How does a small helical protein grip a patch of strands and loops rich in threonine, proline and alanine? Such a surface offers short side chains to pack against and backbone groups to pair with, so shape and hydrogen bonding have to be solved together. Here the patch belonged to a Nitrobacteraceae protein containing a C-type lysozyme inhibitor domain, and the partner was an 84-residue minibinder.

Target sequence: MAASLAVMASLMPFGAYANPATVDYTCTPALPGGSKISVDYNSGGKSITLFYPNGETLRMPIQRSGSGFRYGEGNVEIAGKGQTTITLQIAGQPARQCVTPR

Starting binder: VDEEDEYASERLRRLLRELRRLLRRLERSGDPEAREIAEEARGYIRGIRDVRRDEDLDPEMVDNVEEFVYSNMIEKIEEFLASQ

Here is the predicted structure of the unmutated complex.
Amino acid sequence: MAASLAVMASLMPFGAYANPATVDYTCTPALPGGSKISVDYNSGGKSITLFYPNGETLRMPIQRSGSGFRYGEGNVEIAGKGQTTITLQIAGQPARQCVTPR
Amino acid sequence: VDEEDEYASERLRRLLRELRRLLRRLERSGDPEAREIAEEARGYIRGIRDVRRDEDLDPEMVDNVEEFVYSNMIEKIEEFLASQ
Repeated sequence: MAASLAVMASLMPFGAYANPATVDYTCTPALPGGSKISVDYNSGGKSITLFYPNGETLRMPIQRSGSGFRYGEGNVEIAGKGQTTITLQIAGQPARQCVTPR
Repeated sequence: VDEEDEYASERLRRLLRELRRLLRRLERSGDPEAREIAEEARGYIRGIRDVRRDEDLDPEMVDNVEEFVYSNMIEKIEEFLASQ
């Protein structure tokens, strides 16, 4: 039973998290299909949905984290302290920094 | 036009210029490892170019991009080239 939600909002920069259902990011290095991803942040805090450049999706449950948030499914992880800059990690590939415009 | 956006965009342009210069050195190597590193560098170049196209560039975001690129890509290229 997971009841956890408000803590994540307190770590967001400039209130970007206050309104977004989906946040668009540009990743460095780019993924094979392109540099753009989107993340749909569930207001319940249980999971997110990652949208790959080709339109495929991945639902990623929340994971334990000492600071900020961390979501993971299989060999893919997304972590951050706020939504402005996040890390996308795919096992066997270099880490990617993904940023959203202001 | 916001001066902060113009300055931030120029910082990213400089970063791209440095990466492209290093990429050219990798491409002259002929080493299979250099080819793998060059492919990774091209991914960085594409990503940074796309960040630079954003209308609202924030200096703090550019700081983060620069630090990340230096620590993970430029340092790797320079260490490889020094080992030649």

Every structure and change in binding was computed, not measured. Each mutant was built on, and compared with, the best binder up to that point, the template.

## M61→Y

Binder M61, in helix 3, rested against target V99. The M61→Y mutant was predicted to underperform the template. It gave no reliable bound structure; perhaps a rigid ring could not fit where flexible methionine had.

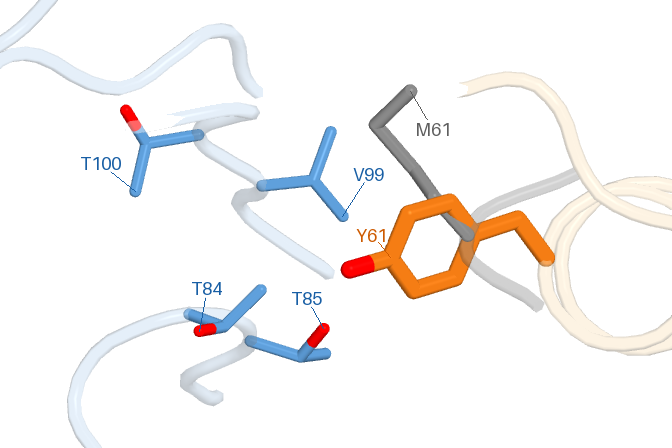
M61→Y near target V99 and T100, with the old side chain gray, the new one orange and target residues blue. In every panel, a dashed line is a polar contact in that particular model; the discussion ignores those that don't recur across predictions.

## G47→E

G47, in binder helix 2, grazed target T26, C27, T28, A30 and S35. G47→E was expected to leave the binder less able to bind. The model found no convincing placement, plausibly because the helix lay too close to admit glutamate.

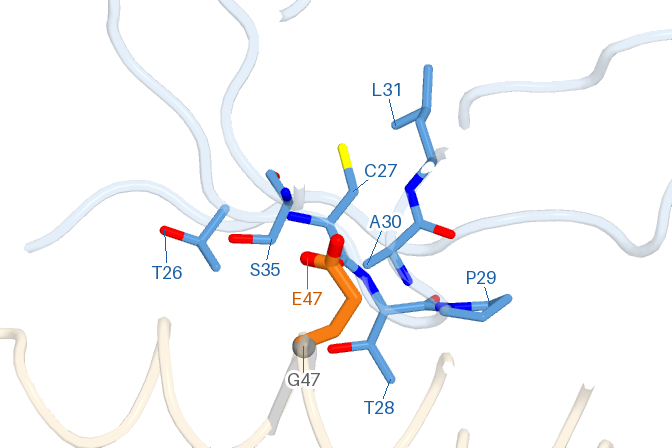
G47→E on the template's pose, beside target T26–L31 and S35.

## I48→H

Next door, binder I48 packed against target T28. Once I48→H was introduced, the modelled interaction weakened. The binding geometry became uncertain, suggesting that a polar ring was a poor substitute for aliphatic packing.

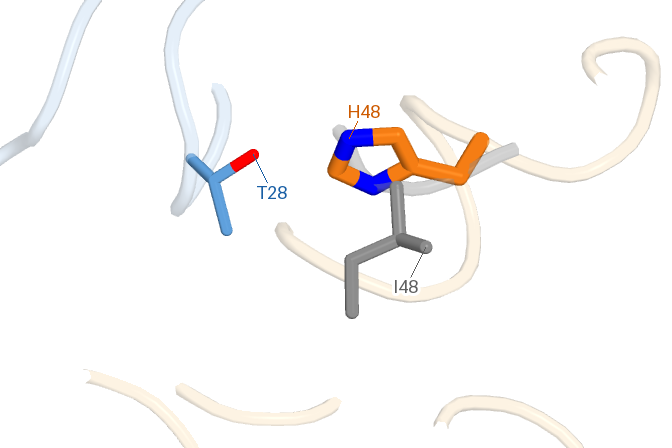
I48→H on the template's pose, beside target T28.

## R46→E

R46, also in helix 2, leaned on target A30 and hydrogen-bonded to the backbone of target L31. For R46→E, predicted binding was higher, and this mutant became the template. Glutamate kept the A30 contact but lost the hydrogen bond. The contacts did not explain the gain, though the charge reversal may have contributed.

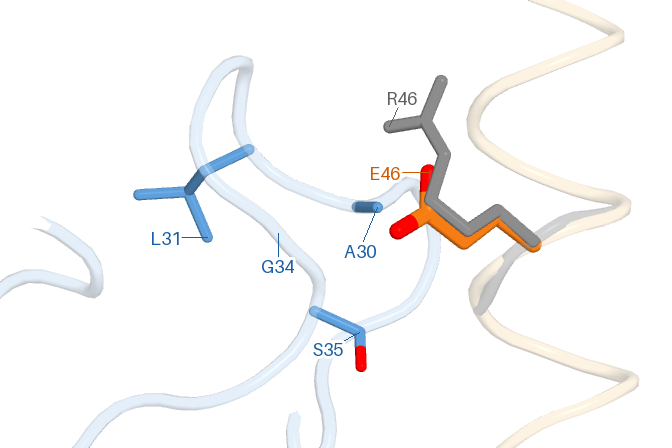
R46→E near target A30, L31, G34 and S35.

## Y44→R/D56→E/F68→W

On the binder, Y44 covered target T28 and P29, loop residue D56 brushed target P101 and R102, and F68 in helix 3 lay on target A95, R96 and Q97. The calculation marked Y44→R/D56→E/F68→W as probably a far worse binder. No dependable complex emerged. Disturbed aromatic packing was a possible cause, but no single substitution could be blamed.

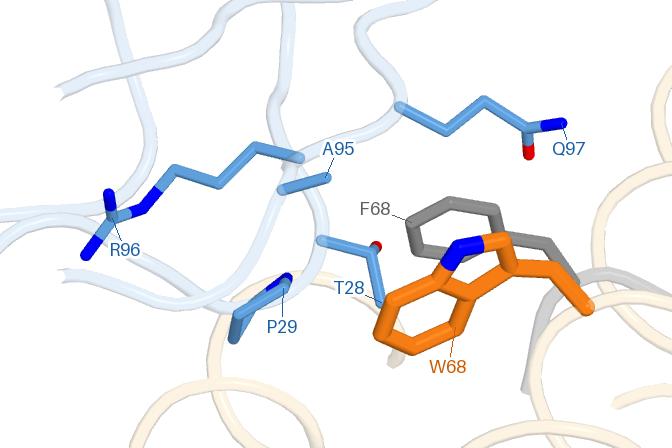
F68→W on the template's pose, near target T28, P29 and A95–Q97.

## E46→D

The template's E46 sat against target A30. The E46→D mutant's computed binding fell short of the template's. Aspartate scarcely reached A30. With the charge unchanged, the missing methylene probably mattered.

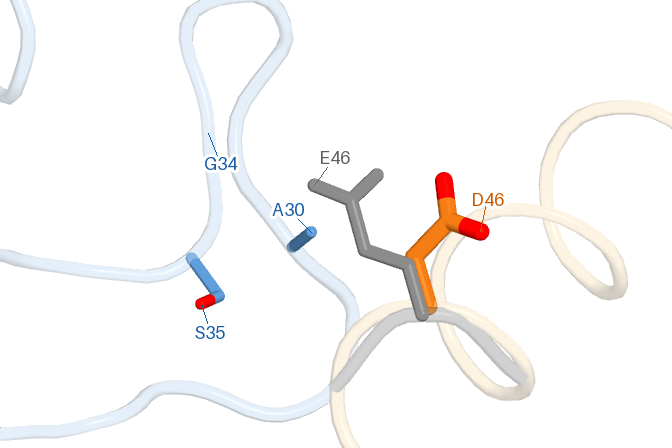
E46→D near target A30, G34 and S35.

## G43→Y

G43, in binder helix 2, made a backbone-to-backbone hydrogen bond with target A30. G43→Y was predicted to make the binder better able to bind, and it joined the template. Tyrosine preserved that bond while packing against target A30, L31 and P32. Its ring presumably covered nonpolar loop surface that glycine had left bare.

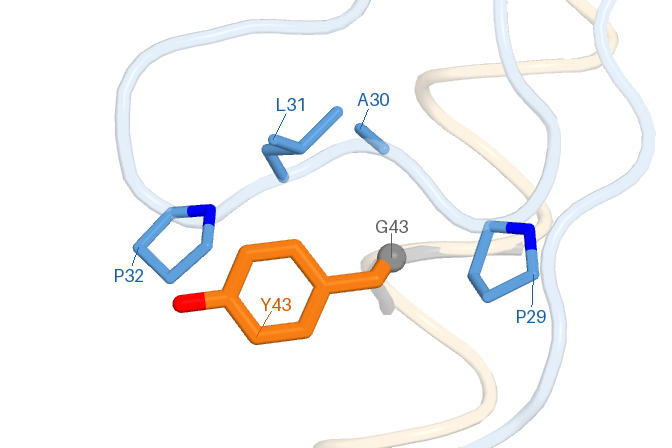
G43→Y beside target P29–P32.

## Y70→R

Y70, in binder helix 3, had no lasting contact with the target. With Y70→R in place, the modelled interaction persisted essentially unaltered, and the template stayed as it was. Arginine made no lasting contact either, which likely explained the indifference.

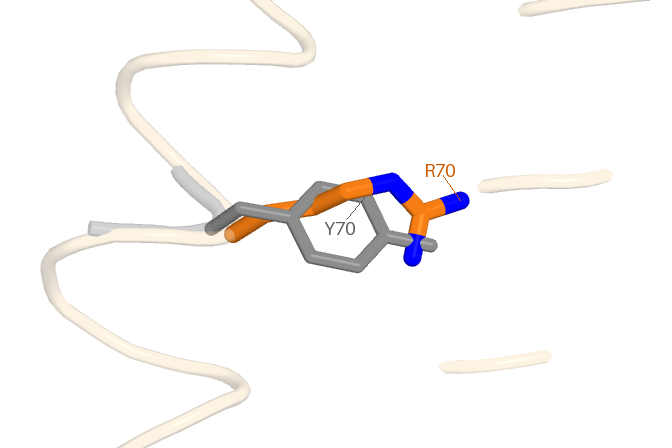
Y70→R, with no target residue close enough to draw.

## Y44→L

Binder Y44 lay across target T28 and P29. For Y44→L, predicted binding was much lower. The mutant could not be placed with confidence. Hydrophobicity alone was apparently insufficient; a flat aromatic face may suit the proline ring better.

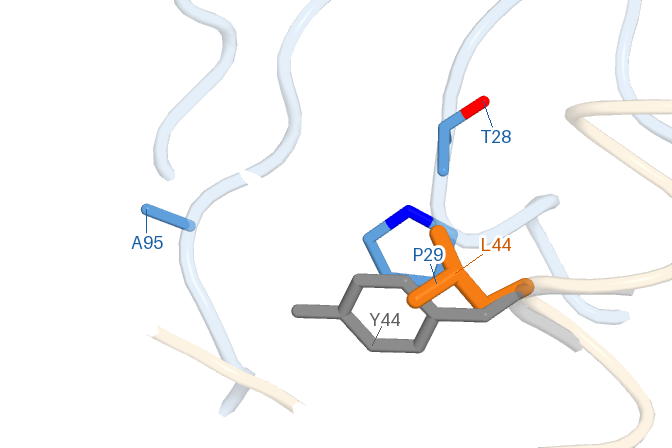
Y44→L on the template's pose, near target T28, P29 and A95.

## D50→W

D50, in binder helix 2, both touched and hydrogen-bonded to target S35. D50→W came out of the calculation as probably a much poorer binder. No trustworthy pose remained. A bulky indole likely crowded the site while removing the serine's hydrogen-bond acceptor.

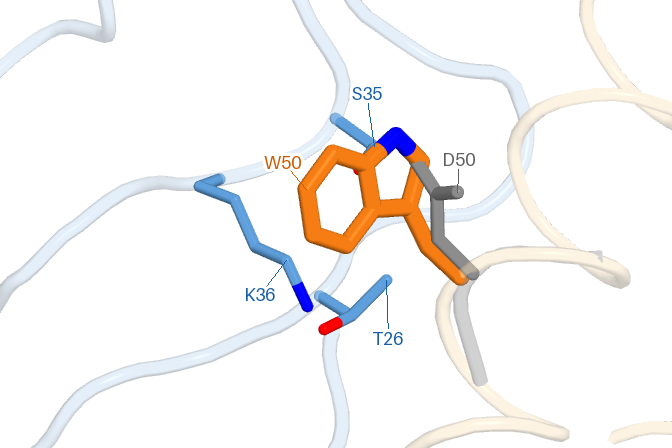
D50→W on the template's pose, near target T26, S35 and K36.

## E40→I/E46→Y/D50→G

Along binder helix 2, E40 skimmed target P94, E46 met target A30, and D50 bonded to target S35. The E40→I/E46→Y/D50→G mutant was predicted to trail the template. I40 now packed against P94 and Y46 against A30, while G50 merely grazed target T26 and K36. Losing the S35 bond may have outweighed the added packing, although the substitutions were not separated.

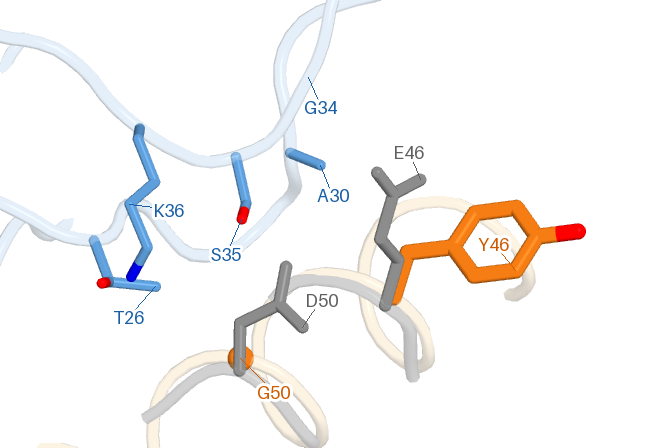
E46→Y and D50→G near target T26, A30, G34, S35 and K36.

## Y43→V

Binder Y43 spread over target A30, L31 and P32, with its backbone bonded to A30. Y43→V was expected to leave the binder far less able to bind. The pose became unreliable. Valine probably lacked the reach to cover the loop, and its branching next to the backbone may have hindered the close approach.

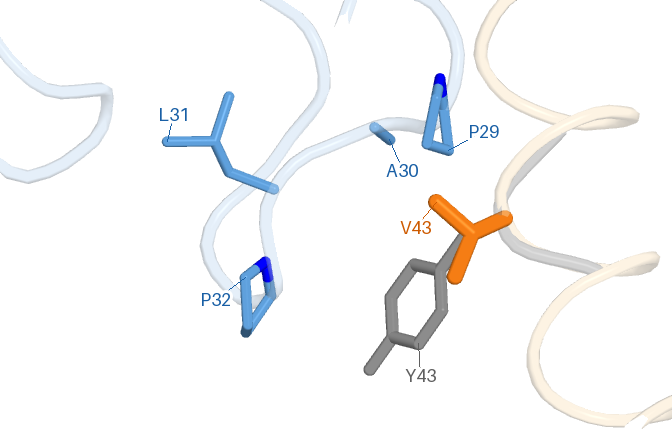
Y43→V on the template's pose, beside target P29–P32.

## D56→L

In this template, binder loop residue D56 formed a salt bridge with target R102. Once D56→L was introduced, the computed interaction weakened. Leucine settled against target P101 instead, and that nonpolar contact apparently did not repay the lost charge pair.

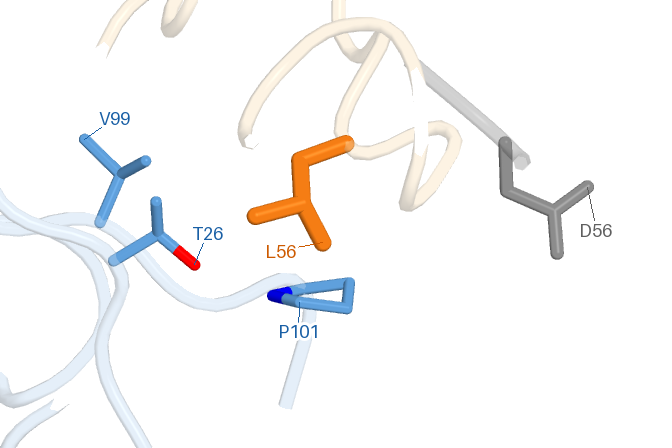
D56→L near target T26, V99 and P101, with the old binder laid onto the new pose.

## Y43→E

Binder Y43 still supplied its backbone bond to target A30 and its packing on target A30, L31 and P32. For Y43→E, predicted binding was far lower. Glutamate kept the bond and touched target P29, but gave up the tyrosine's packing. That implicated the ring as the source of tyrosine's advantage, with a charge perhaps unwelcome on this nonpolar loop.

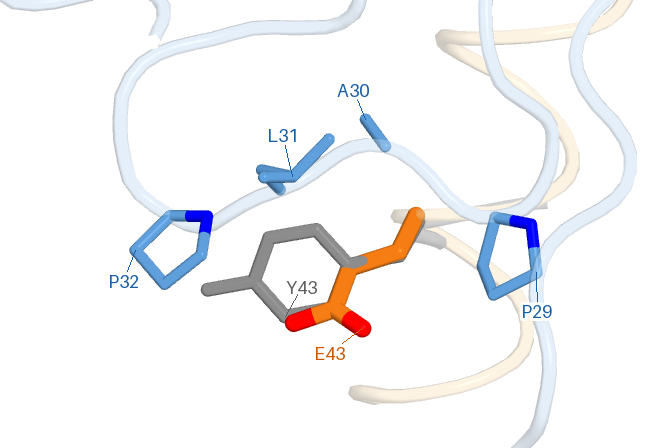
Y43→E beside target P29–P32.

## G47→A/D54→E/F68→V

Binder G47 lay just off target T26–T28, A30 and S35. Loop residue D54 formed a salt bridge with target K36 and touched target P101, while binder F68 rested on target R96 and Q97. G47→A/D54→E/F68→V was computed to be, in all likelihood, a far weaker binder. It yielded no credible complex. Crowding at 47, a displaced charge at 54 or the lost ring at 68 could each have been responsible.

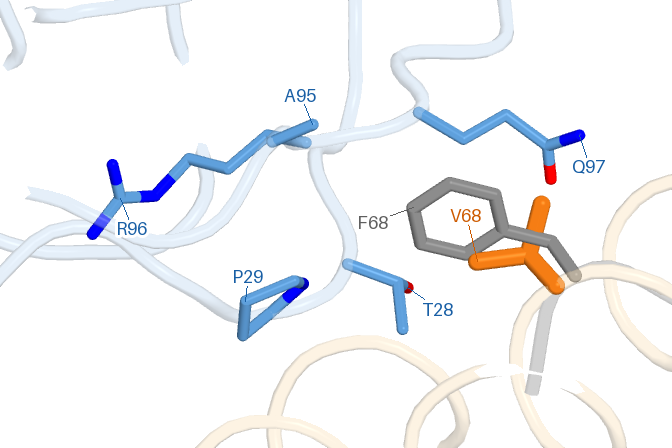
F68→V on the template's pose, near target T28, P29 and A95–Q97.

## I48→V/V51→I/D63→E

In binder helix 2, I48 contacted target T28 and V51 contacted target T26 and V99; D63, in helix 3, had no persistent target partner. The I48→V/V51→I/D63→E mutant was predicted to outperform the template and replaced it.

V48 kept T28, I51 reached T28 as well as T26 and V99, and E63 stayed out of the interface. Elsewhere, binder Y43 gained packing on target P29, and binder F68 on target T28. Binder Y44 traded its packing on T28 for a backbone hydrogen bond to that residue. Shifting bulk from 48 to 51 may have seated the helix better, but no substitution could be credited alone.

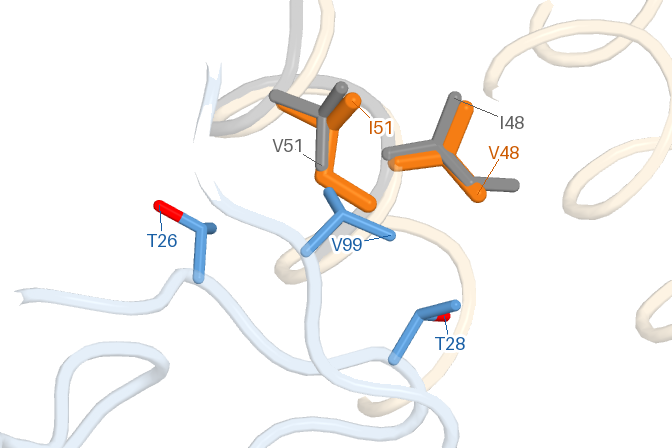
I48→V and V51→I near target T26, T28 and V99.

## What the target asked of a binder

The best design carried G43→Y/R46→E/I48→V/V51→I/D63→E. It was predicted to bind far better than the starting binder, with a confidently modelled interface.

Final binder: VDEEDEYASERLRRLLRELRRLLRRLERSGDPEAREIAEEARYYIEGVRDIRRDEDLDPEMVENVEEFVYSNMIEKIEEFLASQ

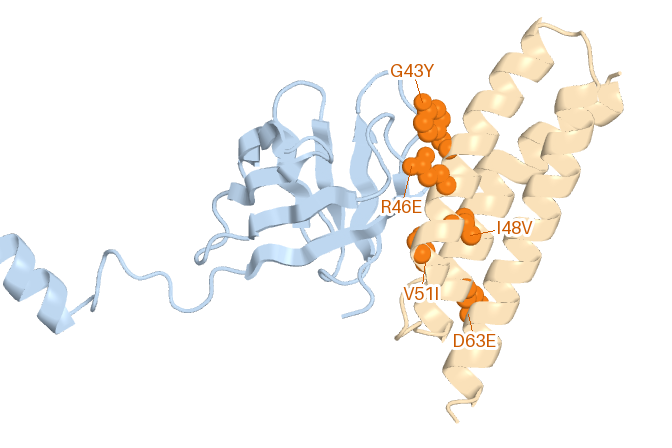
The final complex, with the target pale blue, the binder pale orange and side chains that differ from the start as orange spheres.

The predictions favored an interface carried mainly by binder helix 2. They preferred tyrosine at 43, covering target P29–P32 with its backbone bonded to A30, and tyrosine at 44, against target P29. At 46 they favored glutamate, long enough to reach target A30, and at 50 an aspartate bonded to target S35. Glycine at 47 seemed to allow a close approach, while branched aliphatic residues at 48 and 51 fitted target T26, T28 and V99.

Beyond that helix, binder D54 rested on target P101, M61 on V99, and F68 on T28, R96 and Q97, while binder V65 made a backbone hydrogen bond to target Q97. Aspartate was preferred to leucine at 56, although its salt bridge was not among the final contacts.

The predictions argued against trading either tyrosine for a smaller or charged residue, against glutamate at 47, and against the rings tried at 48, 50 and 61. Added bulk appeared to help where it covered exposed nonpolar surface, and to hurt where the binder already fitted closely.